A minibinder against a Planctomycetota geranylgeranyl transferase subunit

The starting design is a three-helix minibinder of 64 residues, set against the beta subunit of geranylgeranyl transferase type II from Planctomycetota.

Target sequence: MHDSLEFGYLERLTIQLTAGAALLPDTLRERHAAYILRSQREDGGWGGREGSSDLYYTSFALRSLAILGELQGTVADNASRFLFSRTEHQESIIDLLSLIYGASLIEASTEAHPLASLSIDWKGRLSDLLHRLRRDDGGFARIEQANVGSTYQTFLVTICLELLEHPLPADDPAVAFLLKQRRDDGGFLEVRVAKRSGTNPTAAAIGALRTLNALEPEVASTAAEFLLDVQTDEGGFQANTRMPLPDLLSTFTACVTLWDLQRLDDADTFRAYRYGTSMEREAGGFAGFELDDSQDVEYTFYGLGLLSLLSPWIADSPL

Starting design: MTEKERIAKLLEEMEQKIEKLEEELKNNPDEDDEEELAVFKDHYNYFKDHPSNPIEFWYFMDEF

Computed backbone of the complex, before any changes:
Amino acid sequence: MHDSLEFGYLERLTIQLTAGAALLPDTLRERHAAYILRSQREDGGWGGREGSSDLYYTSFALRSLAILGELQGTVADNASRFLFSRTEHQESIIDLLSLIYGASLIEASTEAHPLASLSIDWKGRLSDLLHRLRRDDGGFARIEQANVGSTYQTFLVTICLELLEHPLPADDPAVAFLLKQRRDDGGFLEVRVAKRSGTNPTAAAIGALRTLNALEPEVASTAAEFLLDVQTDEGGFQANTRMPLPDLLSTFTACVTLWDLQRLDDADTFRAYRYGTSMEREAGGFAGFELDDSQDVEYTFYGLGLLSLLSPWIADSPL
Amino acid sequence: MTEKERIAKLLEEMEQKIEKLEEELKNNPDEDDEEELAVFKDHYNYFKDHPSNPIEFWYFMDEF
Repeated sequence: MHDSLEFGYLERLTIQLTAGAALLPDTLRERHAAYILRSQREDGGWGGREGSSDLYYTSFALRSLAILGELQGTVADNASRFLFSRTEHQESIIDLLSLIYGASLIEASTEAHPLASLSIDWKGRLSDLLHRLRRDDGGFARIEQANVGSTYQTFLVTICLELLEHPLPADDPAVAFLLKQRRDDGGFLEVRVAKRSGTNPTAAAIGALRTLNALEPEVASTAAEFLLDVQTDEGGFQANTRMPLPDLLSTFTACVTLWDLQRLDDADTFRAYRYGTSMEREAGGFAGFELDDSQDVEYTFYGLGLLSLLSPWIADSPL
Repeated sequence: MTEKERIAKLLEEMEQKIEKLEEELKNNPDEDDEEELAVFKDHYNYFKDHPSNPIEFWYFMDEF
């Protein structure tokens, strides 16, 4: 068994998903790998359905290729050049996280070093930058102009600081902030002015509290119950109790969180797996929900991630 | 309805929410409403400039 103190949140997830991906049918893995590989742009990055390449979509492509065992050779060399070209002037926490984690995946799979041009103190400087987003409520804001913390942004800062080797302590004010986002249904608000708990902010809060070593059993238990309650008869999970349809982001993040809480057995994993396969596209890749006309590398990561996460549960089913 | 039409409709709904909050704030200053307005304006500007799958926008709109 690996020493869990050596692996952060994203590494632990990637290890689990890689192991599960190995159980998927070869033709499924090959189809989606082919989609991702041919979607690489001339600059070595990936983009969404519209617009140019960026760090956000590139990171999903890299994470997908990593769990499929396909992050090597020409595609990795091209991606390394793209990341190297983007080492300056990140605009957001998610772009910074995408750059840092994408680079770590390439370094784990190749001898390339996409961040080689950064100064020796870059981790400390970026840590200081992230701390400027702290707000009086103890959370971290989405942007410098916002007055309150965001649950999702607080999670992103938490795992980004972990990757930068400057983790927040267990008694950090973010713990109290996150607990105040909690509602009677066991779910968490994205921001204090939101009307209701959501699947994504609940997953983010649990991930953050877990990373901070501050997750109490009762908080974990009621969050798991909230997540289980948003699973639909079709197997997918809703973004909240009012959304009429499940979606692949909500389904992936709910299942990851239930897995991390050791409550995935309580979900209908067979129907969640079938929901995931129903989002596959024949040309490769995954769509985001029932009414989605297309696919992209972001939802392809959520789809591959979901099926990979669930595959050990499906392998034990009768049939 | 196409994905473009759904995105356009969602952006219109967000514009209406922003206008409503701006009008309410003129008459009744409120710290929570000011924060909500800031959140909506920031997301509106981002989503308008980066149209993508509408599910993230649906998720945002339903939380408020």

The binder's third helix lays Ile55 and Trp58 against target Phe289, and its terminal Phe64 rests on a nonpolar stretch of target loop. From the second helix, Asp32 and Asp42 form salt bridges with target Arg192 and Arg142, while the first helix reaches the target through Glu3.

All structures and binding effects here are a model's predictions, plausible but unmeasured. Each variant is made from the parent sequence, the best design up to that point, and compared with it.

1. D62S replaces a third-helix aspartate that lies against target Met243 and hydrogen-bonds through its backbone to target Arg196. The result is a predicted gain, and the edit is kept. Ser62 preserves both contacts and adds a hydrogen bond to target Asn240, while binder Val39 and Ile55 gain packing. A small, neutral hydroxyl probably suits this site better than a carboxylate.

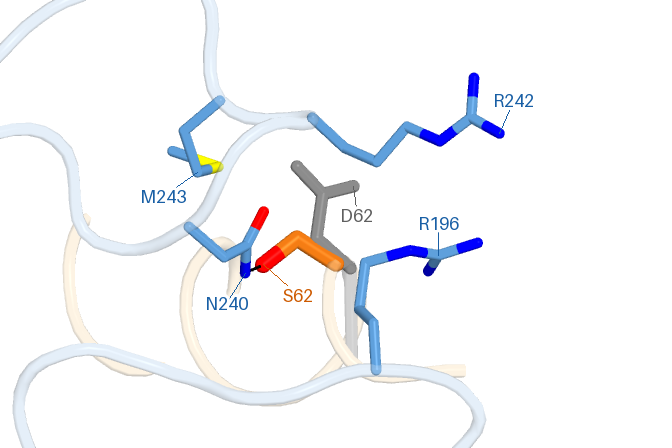
D62S is shown with the old side chain in gray, the new one in orange, and target Arg196, Asn240 and Met243 in blue. Dashes in these pictures mark polar contacts in a single prediction; only those that persist from model to model count as bonds in the text.

2. F64L alters the terminal residue, whose ring covers target Val191, Val193 and Ala194. The variant is predicted to bind worse and is dropped. Its placement is too uncertain for contacts to be read, but leucine may offer too little surface to replace the ring.

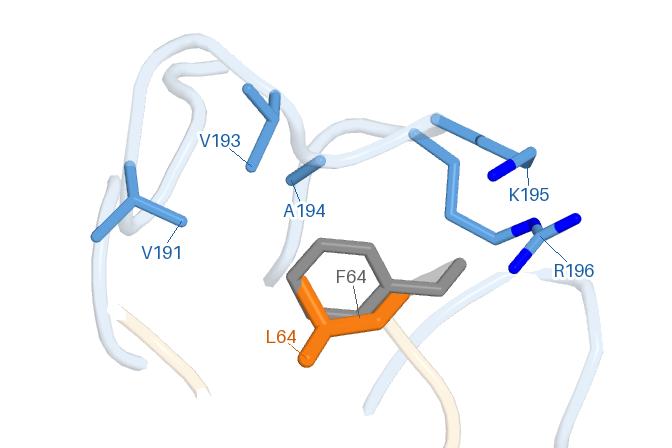
F64L is shown beside target Val191, Val193 and Ala194.

3. I55F enlarges a third-helix residue nestled against target Gly288, Phe289 and Tyr299. The ranking is essentially unchanged, and Ile55 stays. The new ring keeps target Phe289 but exchanges the other partners for Met243 and Asp247, apparently an even trade.

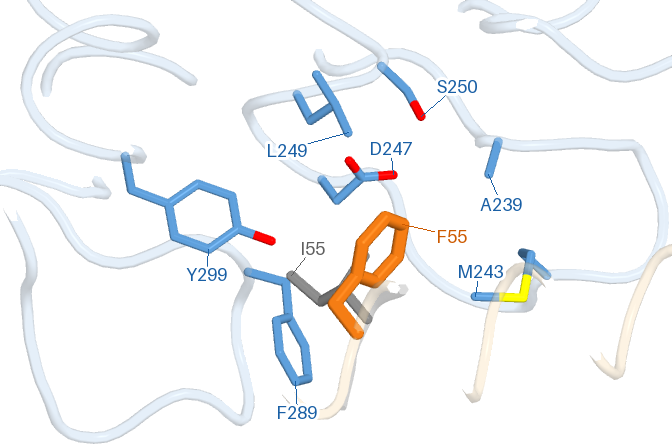
I55F appears among target Met243, Asp247, Phe289 and Tyr299.

4. E36A trims a second-helix glutamate touching target Val193, and S62F replaces the serine bonded to target Arg196 and Asn240. The pair ranks lower and is discarded. Ala36 retains its contact, whereas Phe62 keeps only target Met243, and binder Trp58 parts from target Phe289. The bulky ring may displace the third helix, though neither edit is tested alone.

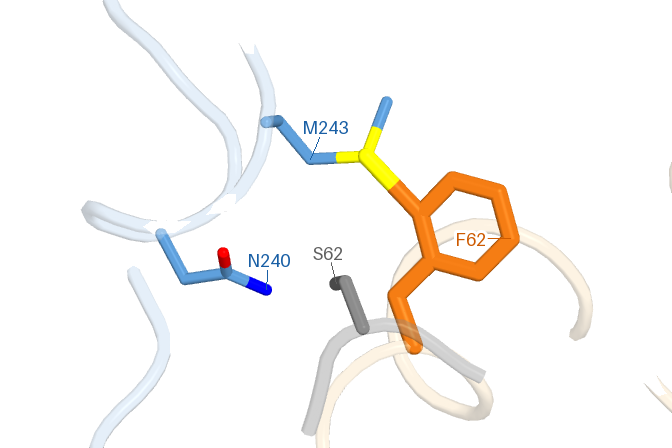
S62F is drawn with target Asn240 and Met243.

5. D42Y changes the aspartate paired with target Arg142, while I55S shrinks the isoleucine on target Gly288, Phe289 and Tyr299. The predicted effect is negative, so the parent sequence stands. No reliable arrangement emerges; losing the charge pair, the nonpolar packing or both could be responsible.

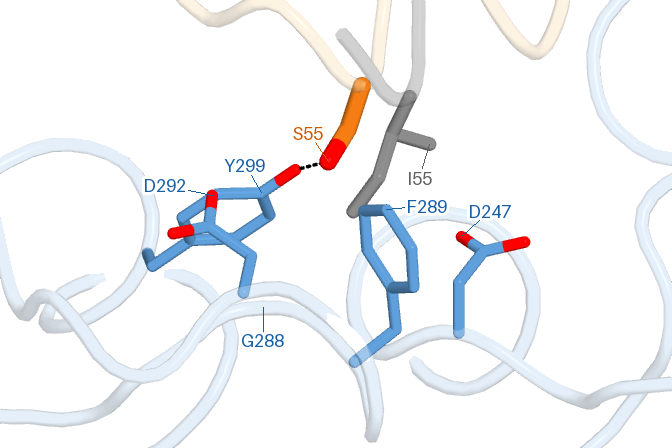
I55S is shown near target Gly288, Phe289 and Tyr299.

6. E35K reverses a second-helix charge beside target Val148 and Val193, and E56M removes a third-helix acid near target Glu298. Together they give a predicted loss, and neither is kept. Lys35 holds only target Val148, Met56 grazes target Leu249, and binder Asp32 loses its salt bridge to target Arg192. A lysine near that arginine may cost more than relieving the acid repulsion returns.

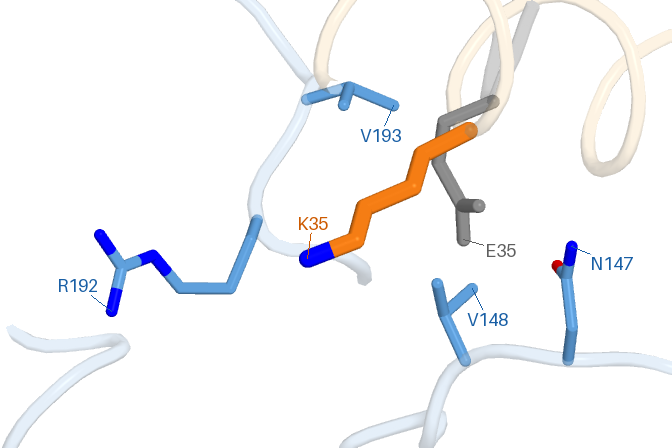
E35K appears with target Val148, Arg192 and Val193.

7. E36Y replaces the glutamate on target Val193, and E63D shortens a residue whose backbone bonds to those of target Lys195 and Arg196. This variant ranks lower and is set aside. Tyr36 adds contact with target Lys195 and Asp63 with target Glu190, but binder residues 62 and 63 lose their bonds to target Arg196. Binder Tyr59 and Phe64 also lose packing, suggesting that the pair unsettles the end of the chain.

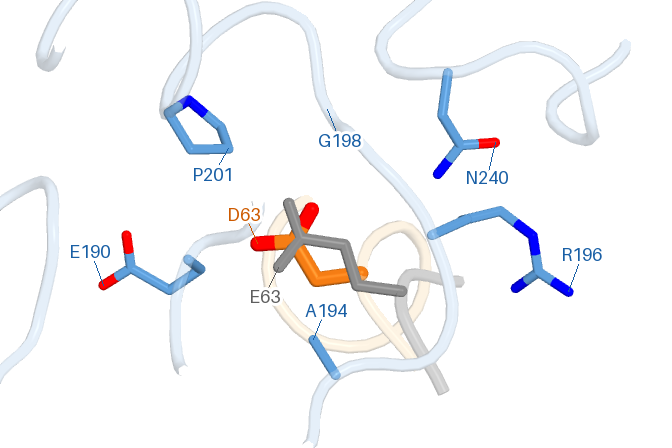
E63D is drawn beside target Glu190, Ala194 and Arg196.

8. E3S removes a first-helix glutamate that forms a salt bridge with target Arg49 but also lies near target Asp292. The variant is predicted to bind better and becomes the parent sequence. Ser3 only brushes these two residues, so relief from like-charge repulsion seems to outweigh the lost bridge.

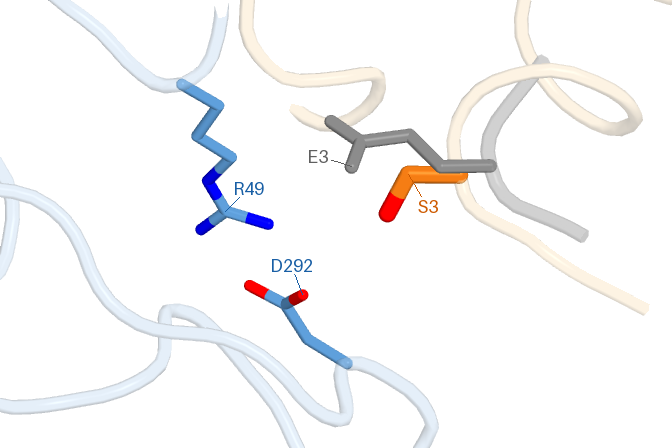
E3S is shown with target Arg49 and Asp292.

9. I55M puts an unbranched side chain where isoleucine now meets target Asp247 and Phe289. A predicted loss follows, and isoleucine remains. Met55 has the same partners, and binder Tyr59 even gains a hydrogen bond to target Asp247, so the contacts do not explain the result. Methionine's flexibility may make it costlier to hold in place than isoleucine or phenylalanine.

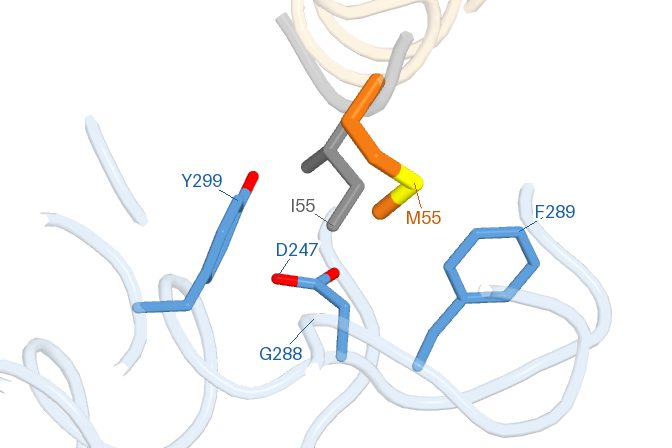
I55M appears beside target Asp247 and Phe289.

10. F40W enlarges a second-helix residue with no lasting target contact, and E56H replaces the acid near target Glu298. The predicted effect is positive, and both edits carry forward. Trp40 likewise finds no regular partner, while His56 hydrogen-bonds to target Glu298 and Tyr299 and leans on the latter. Turning repulsion into bonding is a plausible cause, although tryptophan may contribute within the binder.

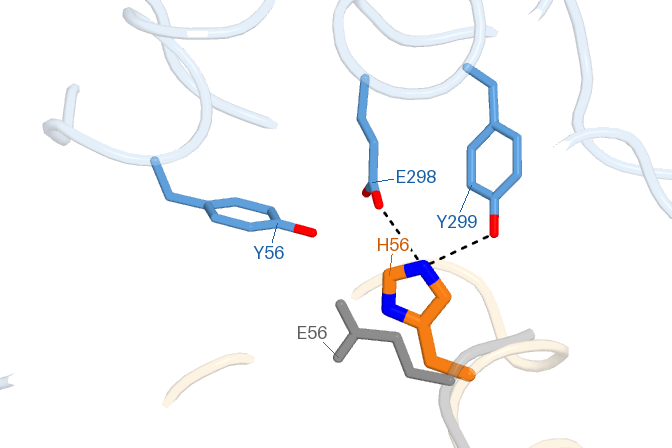
E56H is drawn with target Tyr56, Glu298 and Tyr299.

11. E35Q neutralizes a glutamate that now touches target Asn147 and Val148 and pairs with target Arg192; S62A removes the hydroxyl bonded to target Asn240. The variant is predicted to bind worse and is not retained. Gln35 makes a hydrogen bond in place of the salt bridge, and Ala62 loses the side-chain bond. Either reduction in polar pairing could account for the loss.

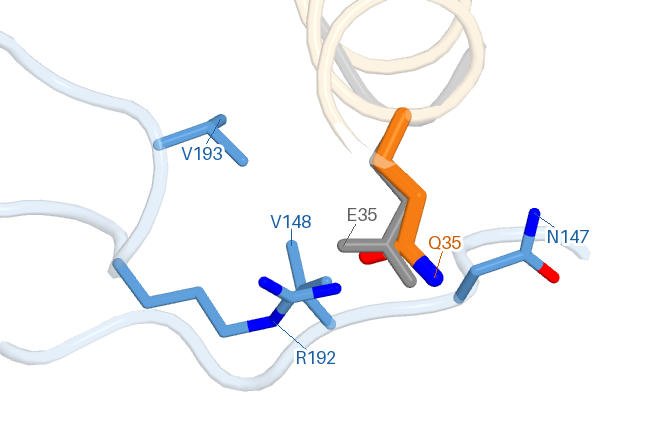
E35Q is shown near target Asn147, Val148 and Arg192.

12. N53S shortens a loop residue that touches target Arg49 and Tyr299 and bonds to target Asp292. Y59T removes a third-helix ring lying against target Ala239, Asp247 and Leu249, with hydrogen bonds to target Asp247 and Tyr299. The pair ranks higher and is adopted. Ser53 keeps target Asp292 and Tyr299, Thr59 keeps only target Ala239, and binder Ser3 gains hydrogen bonds to target Asp292 and Asp293. Smaller side chains perhaps let the first helix settle against this acidic loop.

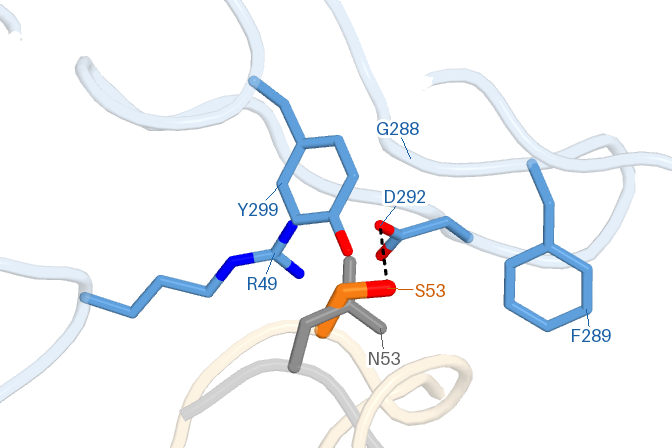
N53S appears with target Arg49, Asp292 and Tyr299.

13. D42Q neutralizes the aspartate at target Arg142 and Ile143, and F64Q replaces the ring on target Val191, Val193 and Ala194. The outcome is a predicted loss, leaving the parent sequence in place. Gln42 still touches target Ile143 but lacks the salt bridge, and Gln64 offers only a backbone bond to target Lys195. Both the missing charge and the missing packing may matter.

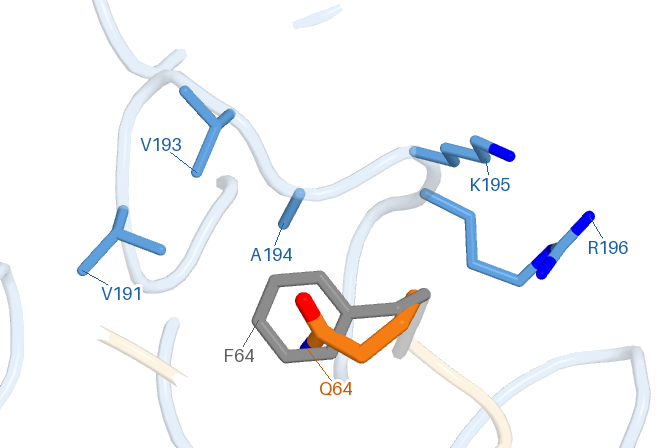
F64Q is drawn beside target Val191, Val193, Ala194 and Lys195.

14. P51H changes a loop proline resting on target Glu50. Predicted binding stays about level, and proline is retained. His51 hydrogen-bonds to target Arg49, Glu50 and Tyr57, and binder Ser52 gains bonds too, while binder Glu36 leaves target Val193. The new bonds may merely offset the lost packing and loop rigidity.

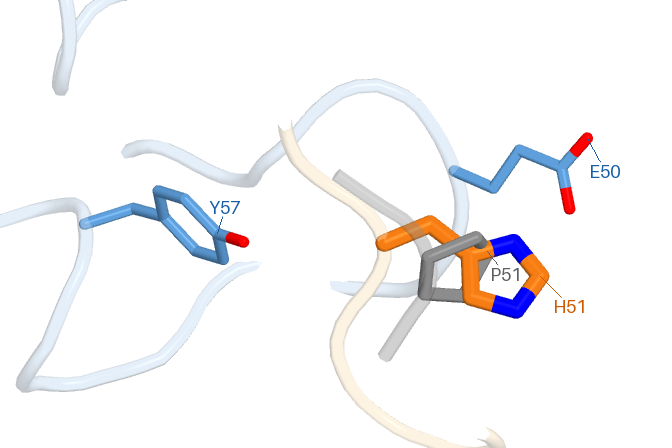
P51H is shown with target Glu50 and Tyr57.

15. E63Q removes the charge from a residue bonded backbone to backbone with target Lys195. The predicted effect is neutral, so Glu63 stays. Gln63 makes the same bond, which presumably needs no side-chain charge.

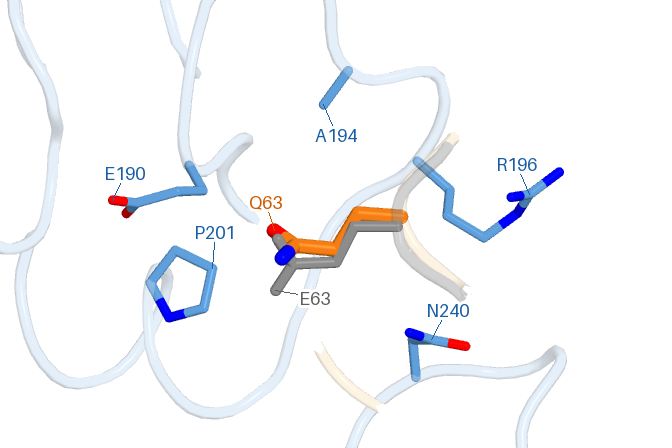
E63Q appears near target Glu190, Ala194 and Arg196.

16. I7S in the first helix and F57I in the third alter residues that make no consistent contact with the target. The variant ranks higher, and both edits are kept. Neither new residue engages the target steadily, so contacts leave the gain unexplained; an effect on the binder's own packing is possible.

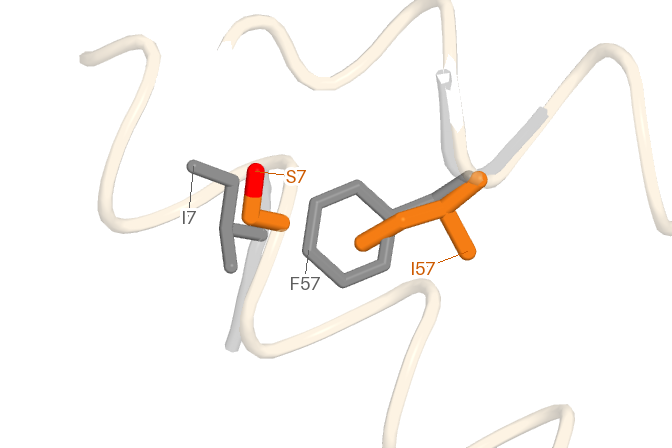
I7S and F57I are shown, with no target residue near enough to be drawn.

This last variant is the best overall and ranks far above the starting design. It carries E3S, I7S, F40W, N53S, E56H, F57I, Y59T and D62S.

Final design: MTSKERSAKLLEEMEQKIEKLEEELKNNPDEDDEEELAVWKDHYNYFKDHPSSPIHIWTFMSEF

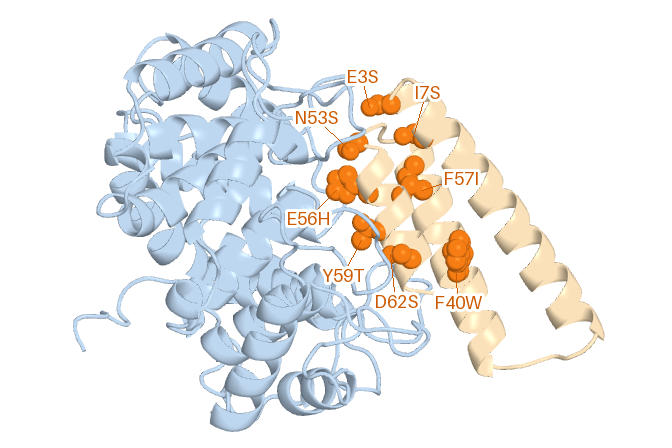
The whole final complex has the target in pale blue, the binder in pale orange, and side chains that differ from the start as orange spheres.

In the confidently modelled final complex, the third helix and chain end carry much of the interface. The predictions favor Ile55 and Trp58 against target Phe289, and aromatic Phe64 on target Val191, Val193 and Ala194. Around this core they favor hydrogen-bonding side chains: Ser62 at target Asn240, His56 at target Glu298 and Tyr299, and Ser3 and Ser53 at target Asp292, with compact Thr59 on target Ala239. Of these substitutions, only those at binder positions 3 and 62 are tested singly. On the second helix, the predictions favor keeping acids at positions 32, 35 and 42, near target Arg192 and Arg142.

They disfavor the original acids at binder positions 3 and 62, methionine at 55 and leucine at 64. Paired edits also argue, less firmly, against serine at 55, a bulky or nonpolar residue at 62, aspartate at 63 and glutamine at 64. Added contacts alone do not ensure a predicted gain.